# Mutants of a minibinder against a META domain-containing protein

The target is a META domain-containing protein from Glutamicibacter.

Target sequence: MSGSAEGTWGVKQRGEPWLQLAAEGRILGNDGCNRLMGGWRVDGPGVRFEPLASTLMYCEGVDTWLSTAVTALVEDDELVVFDAEGREIGRLPRVAESD

Starting binder sequence: SEALEKYLRSRGLKAIDFGNNFEKAIEYLKRRIGNDVLVDRLKEFILELLEEGEREIYLRLINKGRTIYIKVKSENPEEISVEIFASQ

Every structure and every effect on binding described here is computed, not measured.

1. The starting binder is the first template, the best design so far. How does Leu42Ala/Ile62Leu compare? It scores far below. In the template, Leu42 on the binder's third helix rests against target Met37, while Ile62 on its second strand forms a backbone hydrogen bond with target Leu52. The mutant cannot be placed reliably on the target. Alanine probably leaves Met37 poorly covered, though the effects of the two mutations cannot be separated.

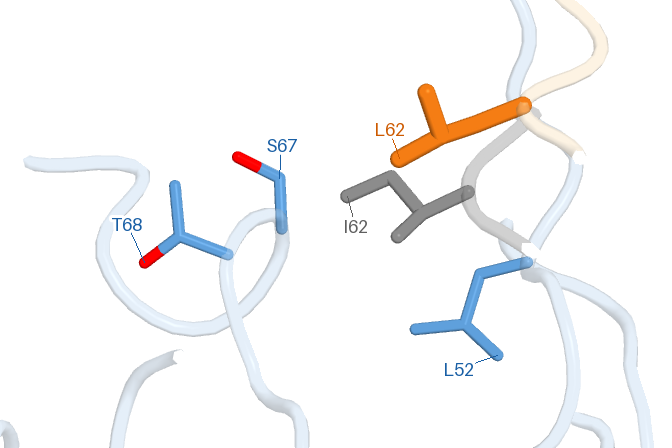
Ile62Leu near target Leu52, Ser67 and Thr68, with the old side chain gray, the new one orange and target residues blue. These views use one predicted model apiece and draw its polar contacts as dashes; the discussion ignores those that don't recur across predictions.

2. What does Asn63Ser do? Predicted affinity is higher. Asn63, on the binder's second strand, lies against target Pro51, whereas serine makes a hydrogen bond to target Glu50. A hydroxyl is a good donor for a carboxylate, which plausibly explains the gain. This mutant becomes the template.

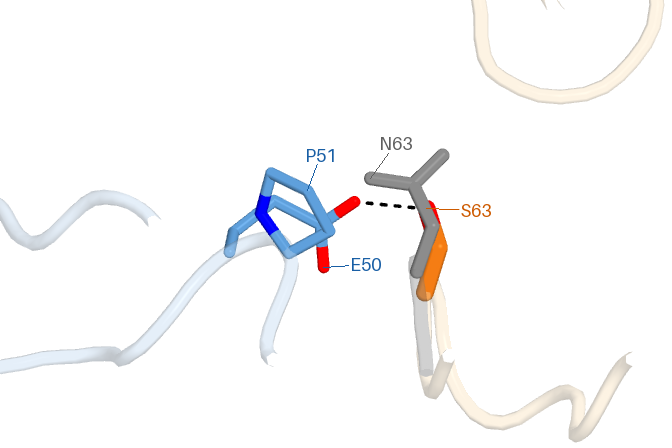
Asn63Ser beside target Glu50 and Pro51.

3. How does Arg60His fare? It is inferior by the score. Arg60, on the second strand, pairs its backbone with target Ser54, lies against target Leu56 and hydrogen-bonds to target Ser67. Histidine keeps the pairing and packs against Ser54 and Leu56, but no longer bonds to Ser67. Hydrogen bonds from binder Ser63 and the Lys64 backbone to target Glu50 also disappear. A shorter, mostly neutral side chain may seat the strand less well.

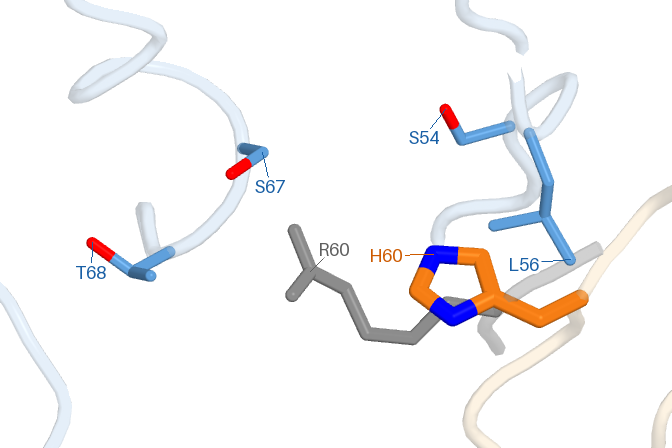
Arg60His with target Ser54, Leu56, Ser67 and Thr68.

4. What follows from Leu8Phe/Leu49Ile? The mutant is more likely to bind, by the model. Leu8, on the binder's first helix, has no lasting contact with the target, while the larger phenylalanine just reaches target Leu56. At position 49 on the third helix, both leucine and isoleucine graze target Arg35 and Thr55. Such faint contacts do little to explain the gain, and neither mutation can take sole credit. Both enter the template.

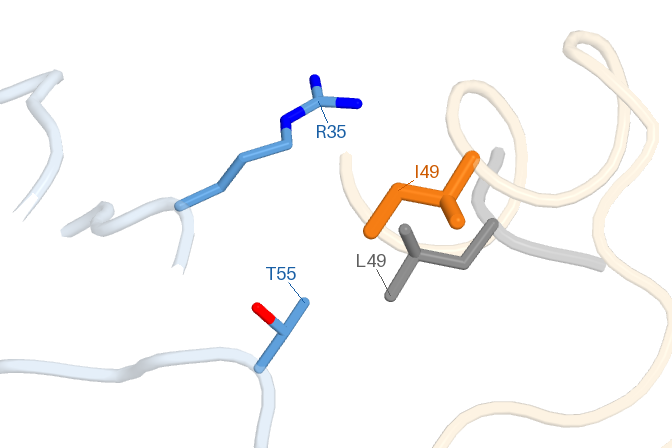
Leu49Ile near target Arg35 and Thr55.

5. Where does Leu61Val rank? It scores about level with the template and is not kept. Both side chains sit against target Ala53 from the binder's second strand, so a smaller hydrophobic residue appears sufficient here, without offering an advantage.

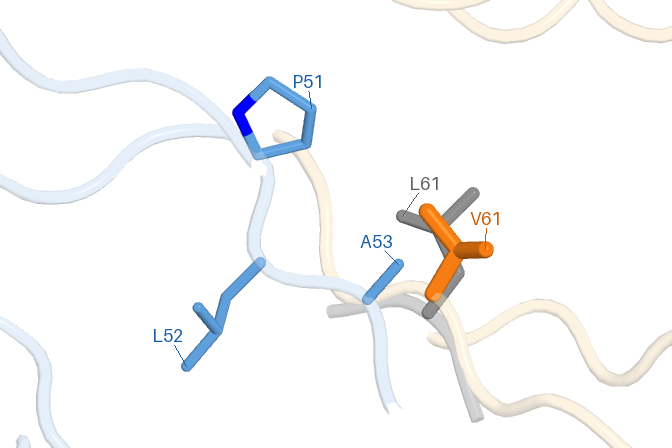
Leu61Val with target Pro51, Leu52 and Ala53.

6. What is the effect of Phe8Val/Arg41Asp? Predicted affinity is much lower. In the template, Phe8 brushes target Leu56, and Arg41 on the third helix lies against target Arg26 despite their shared positive charge. Aspartate might seem a natural partner for Arg26, yet no dependable complex is predicted. Its short side chain may sacrifice useful packing, although shrinking Phe8 could also contribute.

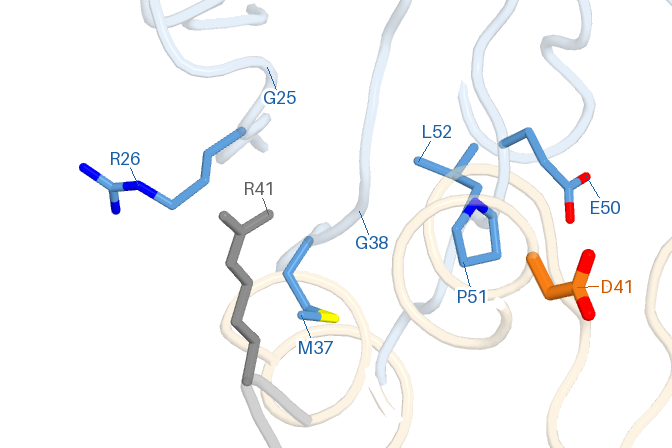
Arg41Asp, with the mutant laid onto the template's pose, near target Arg26, Met37, Gly38 and Glu50.

7. Does Glu79Pro/Ser87Lys alter the prediction? Hardly: the mutant is about as likely to bind, by the model. Both positions lie in binder loops and make no persistent target contact before or after, which fits the indifference to these changes in charge and flexibility. The template stays.

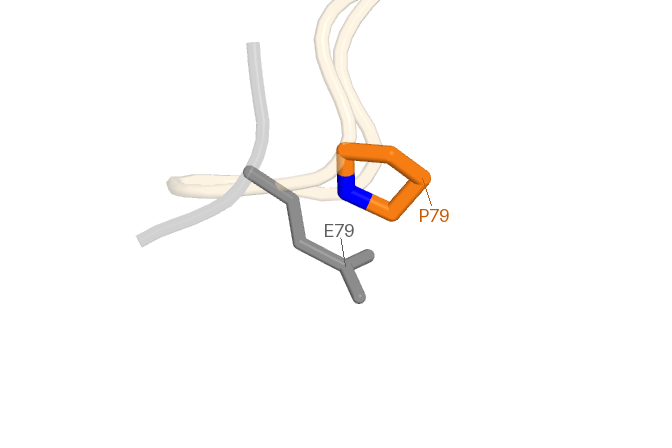
Glu79Pro, with no target residue close enough to be drawn.

8. How does Tyr58Trp/Lys64Arg compare? It is far inferior by the score. Binder Tyr58, on the second strand, meets target Leu56 through both packing and a backbone hydrogen bond, and the backbone of Lys64 in the following loop bonds to target Glu50. Although both mutations preserve chemical class, the mutant has no well-defined placement. The bulkier indole may fit poorly beside Leu56, but the arginine cannot be ruled out as a cause.

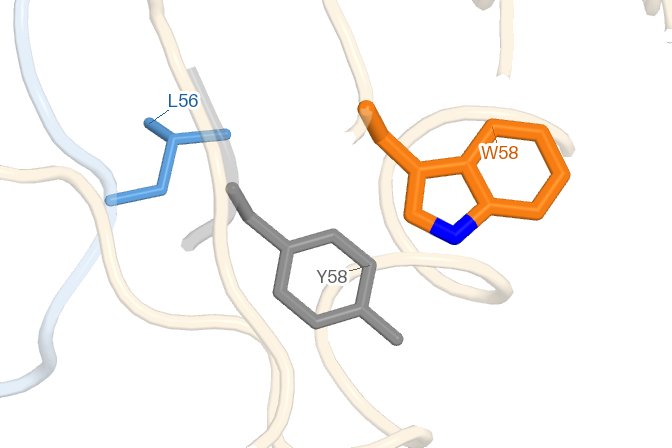
Tyr58Trp beside target Leu56, with the mutant superimposed on the template's pose.

9. What happens with Arg60Ser/Leu61Ile? The mutant scores below the template. On the binder's second strand, Ser60 retains the backbone pairing with target Ser54 and the contact with target Leu56, but gives up arginine's hydrogen bonding to target Ser67. Ile61 meets target Ala53 as leucine does. Binder Phe45 gains contact with target Leu36, while binder Ser63 and Lys64 lose their bonds to target Glu50. The resemblance to Arg60His suggests a cost of shortening residue 60, though Leu61Ile may play a part.

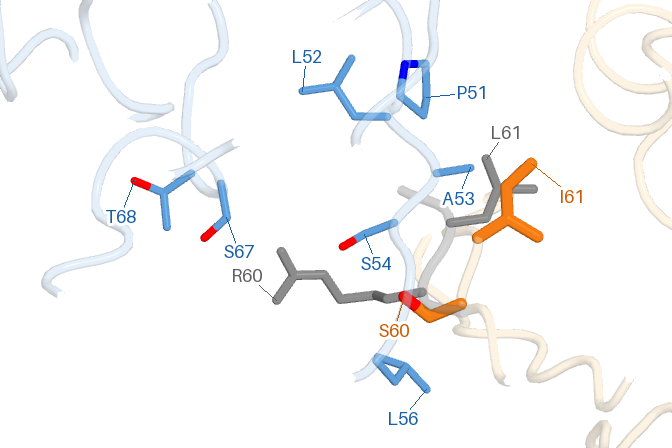
Arg60Ser/Leu61Ile with target Ala53, Ser54, Leu56 and Ser67.

10. What comes of Ile49Gln/Tyr58Lys? By the model, this mutant is much less likely to bind. Gln49 still grazes target Arg35 but no longer target Thr55, and Lys58 keeps tyrosine's backbone bond and contact with target Leu56. Nearby, binder Glu48 loses its salt bridge to Arg35. That loss, together with more polar side chains at two packing positions, may account for the drop, but neither mutation is tested alone.

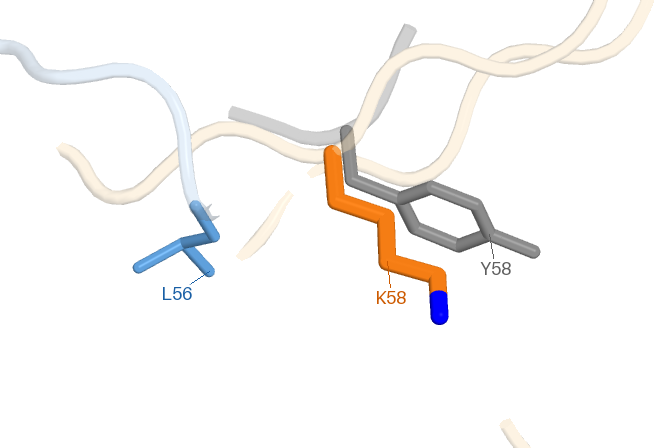
Tyr58Lys next to target Leu56.

11. How does Leu38Phe perform? It is superior by the score. Like leucine, phenylalanine at this third-helix position covers target Met37, Gly38 and Pro51. Glycine has no side chain, so a broad, flat ring may fill the space over it better. The neighbours adjust too: binder Arg41 gains packing against Met37 and a hydrogen bond to the Gly38 backbone, and binder Ile49 settles against target Arg35, although binder Leu61 leaves target Ala53. Phe38 joins the template.

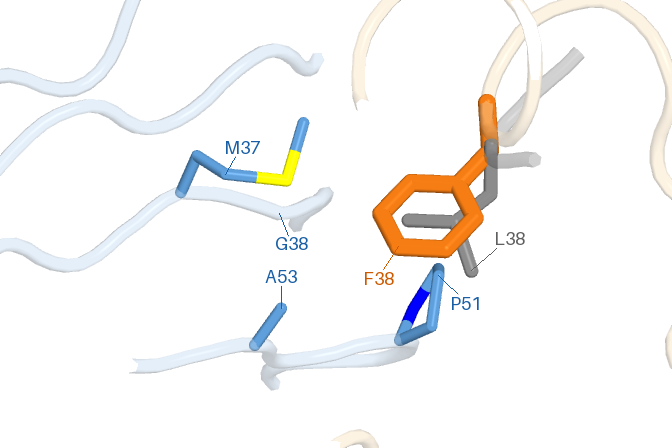
Leu38Phe with target Met37, Gly38, Pro51 and Ala53.

12. What does Arg41Ser do on its own? It scores far below the template. Binder Arg41 lies against target Arg26 and Met37 and hydrogen-bonds to the backbone of target Ile27 and Gly38. Serine holds no stable contact, and the binder docks differently. Arginine's reach and hydrogen bonding apparently outweigh any repulsion from Arg26, so nearby like charges are not automatically a defect.

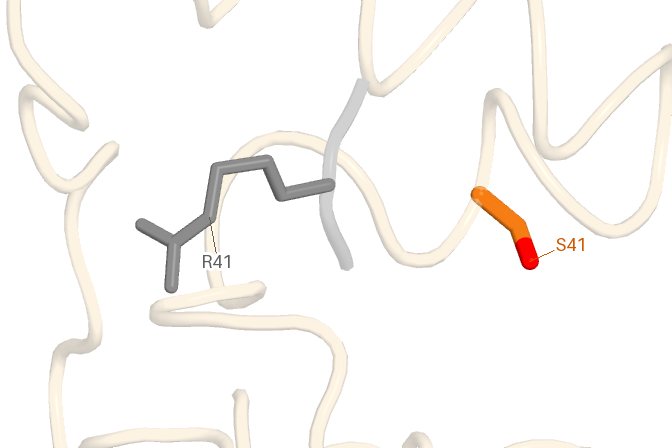
Arg41Ser, with the template laid onto the mutant's pose and no target residue near enough to draw.

13. Does Leu47Lys make a difference? Predicted affinity is essentially unchanged. Position 47 belongs to the binder's third helix, but neither leucine nor lysine engages the target steadily from there. Even an interface helix has positions that can accept a charge. The mutation is not carried forward.

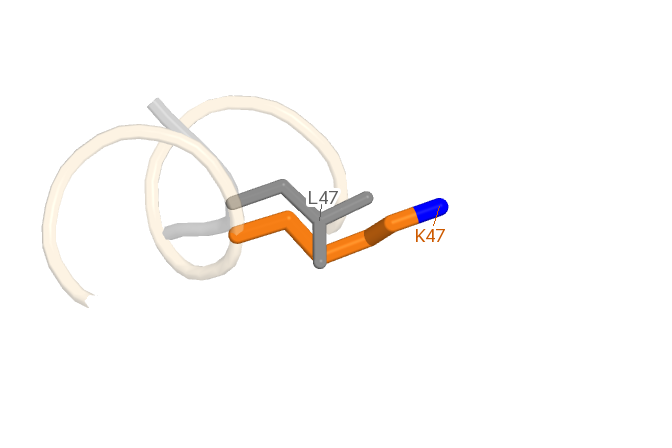
Leu47Lys, with no target residue within drawing range.

14. Where does Phe38Met stand? Its predicted affinity is far lower. Methionine does not maintain the ring's contacts with target Met37, Gly38 and Pro51. Binder Arg41 also loses its hold on Met37 and Gly38, and binder Leu59 comes away from target Thr55. Since leucine does make the contacts at position 38, hydrophobicity alone seems insufficient: a flexible, unbranched chain may anchor the helix less well than a branched chain or a ring.

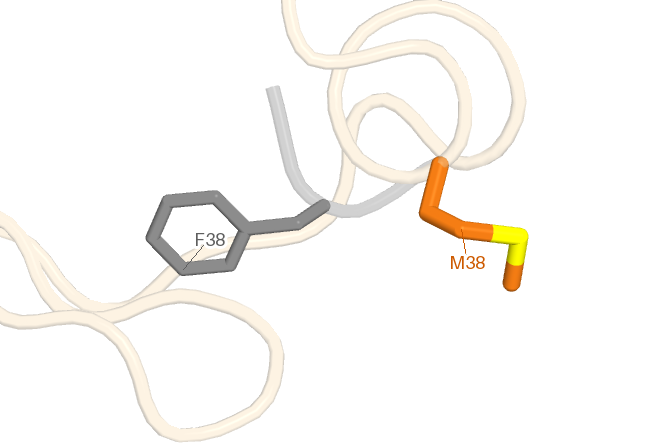
Phe38Met, with the template superimposed on the mutant's pose and no target residue close enough to show.

15. What is the result of Phe38Leu/Lys64Arg? The mutant is less likely to bind, by the model. Leu38 still covers target Met37, Gly38 and Pro51, and Arg64 preserves the backbone bond to target Glu50. Binder Ile49 loses its packing against target Arg35, while binder Arg60 gains a bond to target Ser67 and binder Leu61 meets target Pro51 and Ala53. The decline agrees with undoing Leu38Phe, though Lys64Arg may contribute.

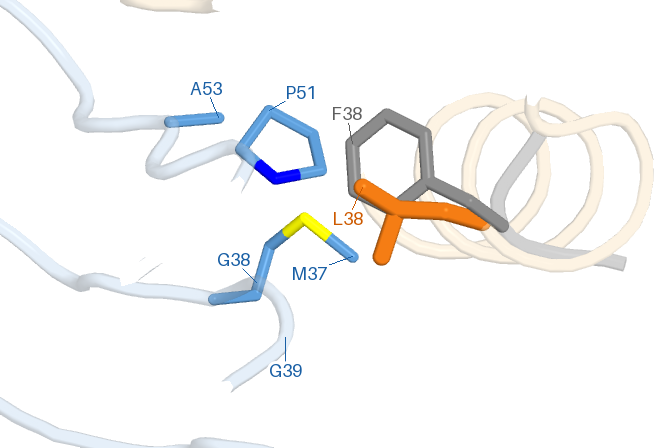
Phe38Leu near target Met37, Gly38, Pro51 and Ala53.

16. How does Asn35Asp/Ile49Leu fare? It is neither superior nor inferior by the score, and the template stands. Binder loop residue 35 loses a glancing contact with target Pro51, while Leu49 lies against target Arg35 just as isoleucine does. Either isomer seems to serve at position 49. This hints that Phe8 matters in mutant 4, without isolating it.

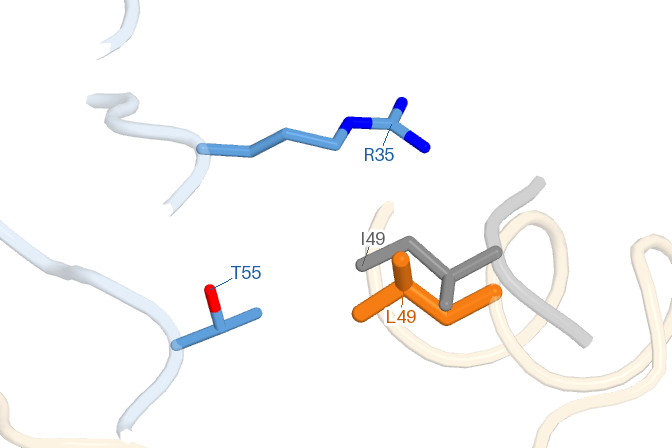
Ile49Leu beside target Arg35 and Thr55.

17. What does Arg41Trp/Leu42Ile bring? It scores far below the template. Both original residues press against target Met37 from the third helix, and Arg41 also bonds to the backbone of target Ile27 and Gly38. The mutant yields no trustworthy bound arrangement. A rigid indole probably cannot reproduce arginine's bonding, and isoleucine's branch near the backbone may alter the fit against Met37. Either or both could be responsible.

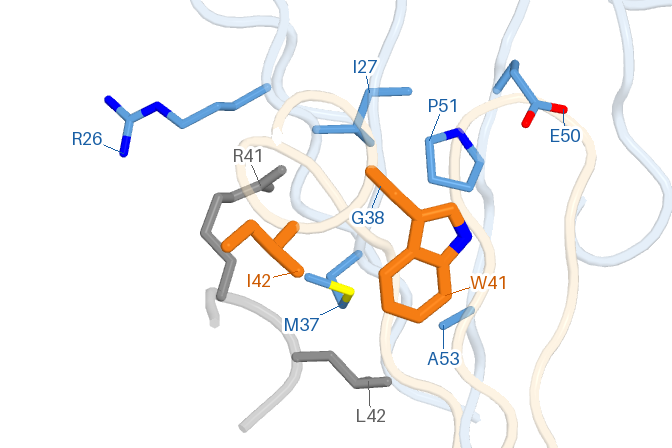
Arg41Trp/Leu42Ile, with the mutant laid onto the template's pose, near target Arg26, Ile27, Met37 and Gly38.

18. How does Arg60Lys compare? It scores about the same and is not adopted. Lysine keeps the backbone pairing with target Ser54 and the packing against target Leu56, but lacks arginine's hydrogen bond to the backbone of target Ser67. That bond therefore looks dispensable. Length or positive charge, which lysine shares with arginine, may better explain why the histidine and serine mutants fall behind.

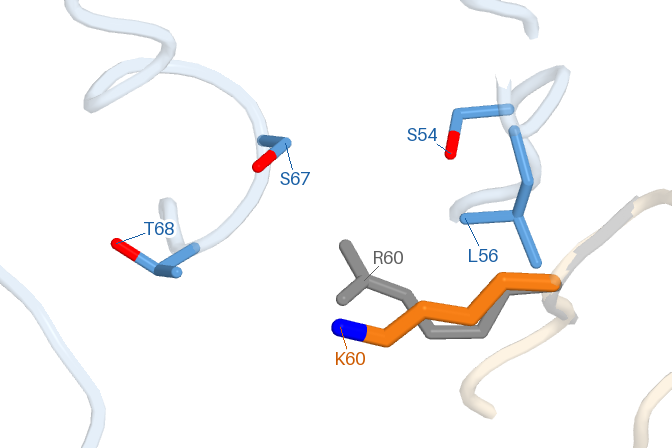
Arg60Lys with target Ser54, Leu56, Ser67 and Thr68.

19. What is the effect of Leu4Met? Predicted affinity stays much the same. Leu4 on the binder's first helix only skims target Leu56, whereas methionine lies firmly against it, and binder Arg60 gains a hydrogen bond to target Ser67. The added contacts bring no clear benefit, so the template is retained.

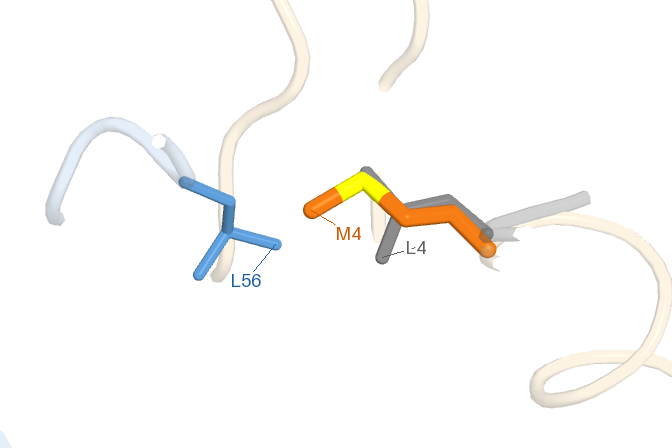
Leu4Met next to target Leu56.

The best design overall is mutant 11, which carries Leu8Phe/Leu38Phe/Leu49Ile/Asn63Ser. It scores far above the starting binder, and its interface is predicted with confidence.

Final binder sequence: SEALEKYFRSRGLKAIDFGNNFEKAIEYLKRRIGNDVFVDRLKEFILEILEEGEREIYLRLISKGRTIYIKVKSENPEEISVEIFASQ

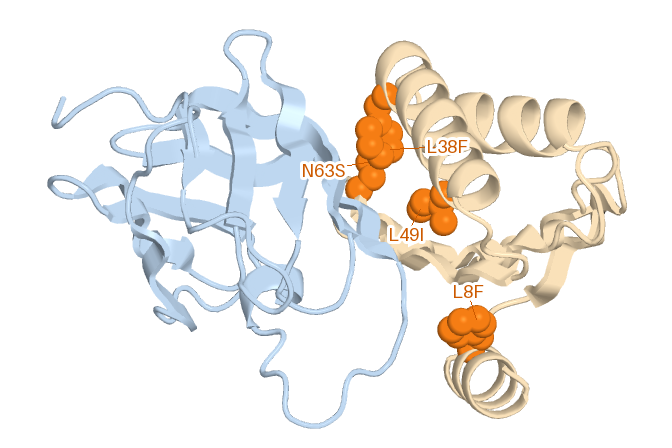
The whole final complex, with the target pale blue, the binder pale orange and the side chains that differ from the start as orange spheres.

The predictions favor a binder that meets this target with a helix and a strand. On the helix, they prefer phenylalanine at position 38, over target Met37, Gly38 and Pro51, and arginine at 41, reaching the target backbone. Hydrophobic binder residues Leu42 and Phe45 also cover Met37. Target Arg35 is met by isoleucine or leucine at 49 and by salt bridges from binder Glu48 and Glu52, though these glutamates and Phe45 are never varied.

On the strand, the backbones of binder residues 58, 60 and 62 pair with target Leu56, Ser54 and Leu52. The favored side chains are tyrosine at 58, a long, positive arginine or lysine at 60, leucine or valine at 61, and serine at 63 to bond with target Glu50.

The predictions argue most directly against methionine at binder position 38, serine at 41 and histidine at 60. Replacing Leu42 or Tyr58, or placing aspartate or tryptophan at 41, glutamine at 49 or serine at 60, also looks unfavorable, although that evidence comes only from paired mutations.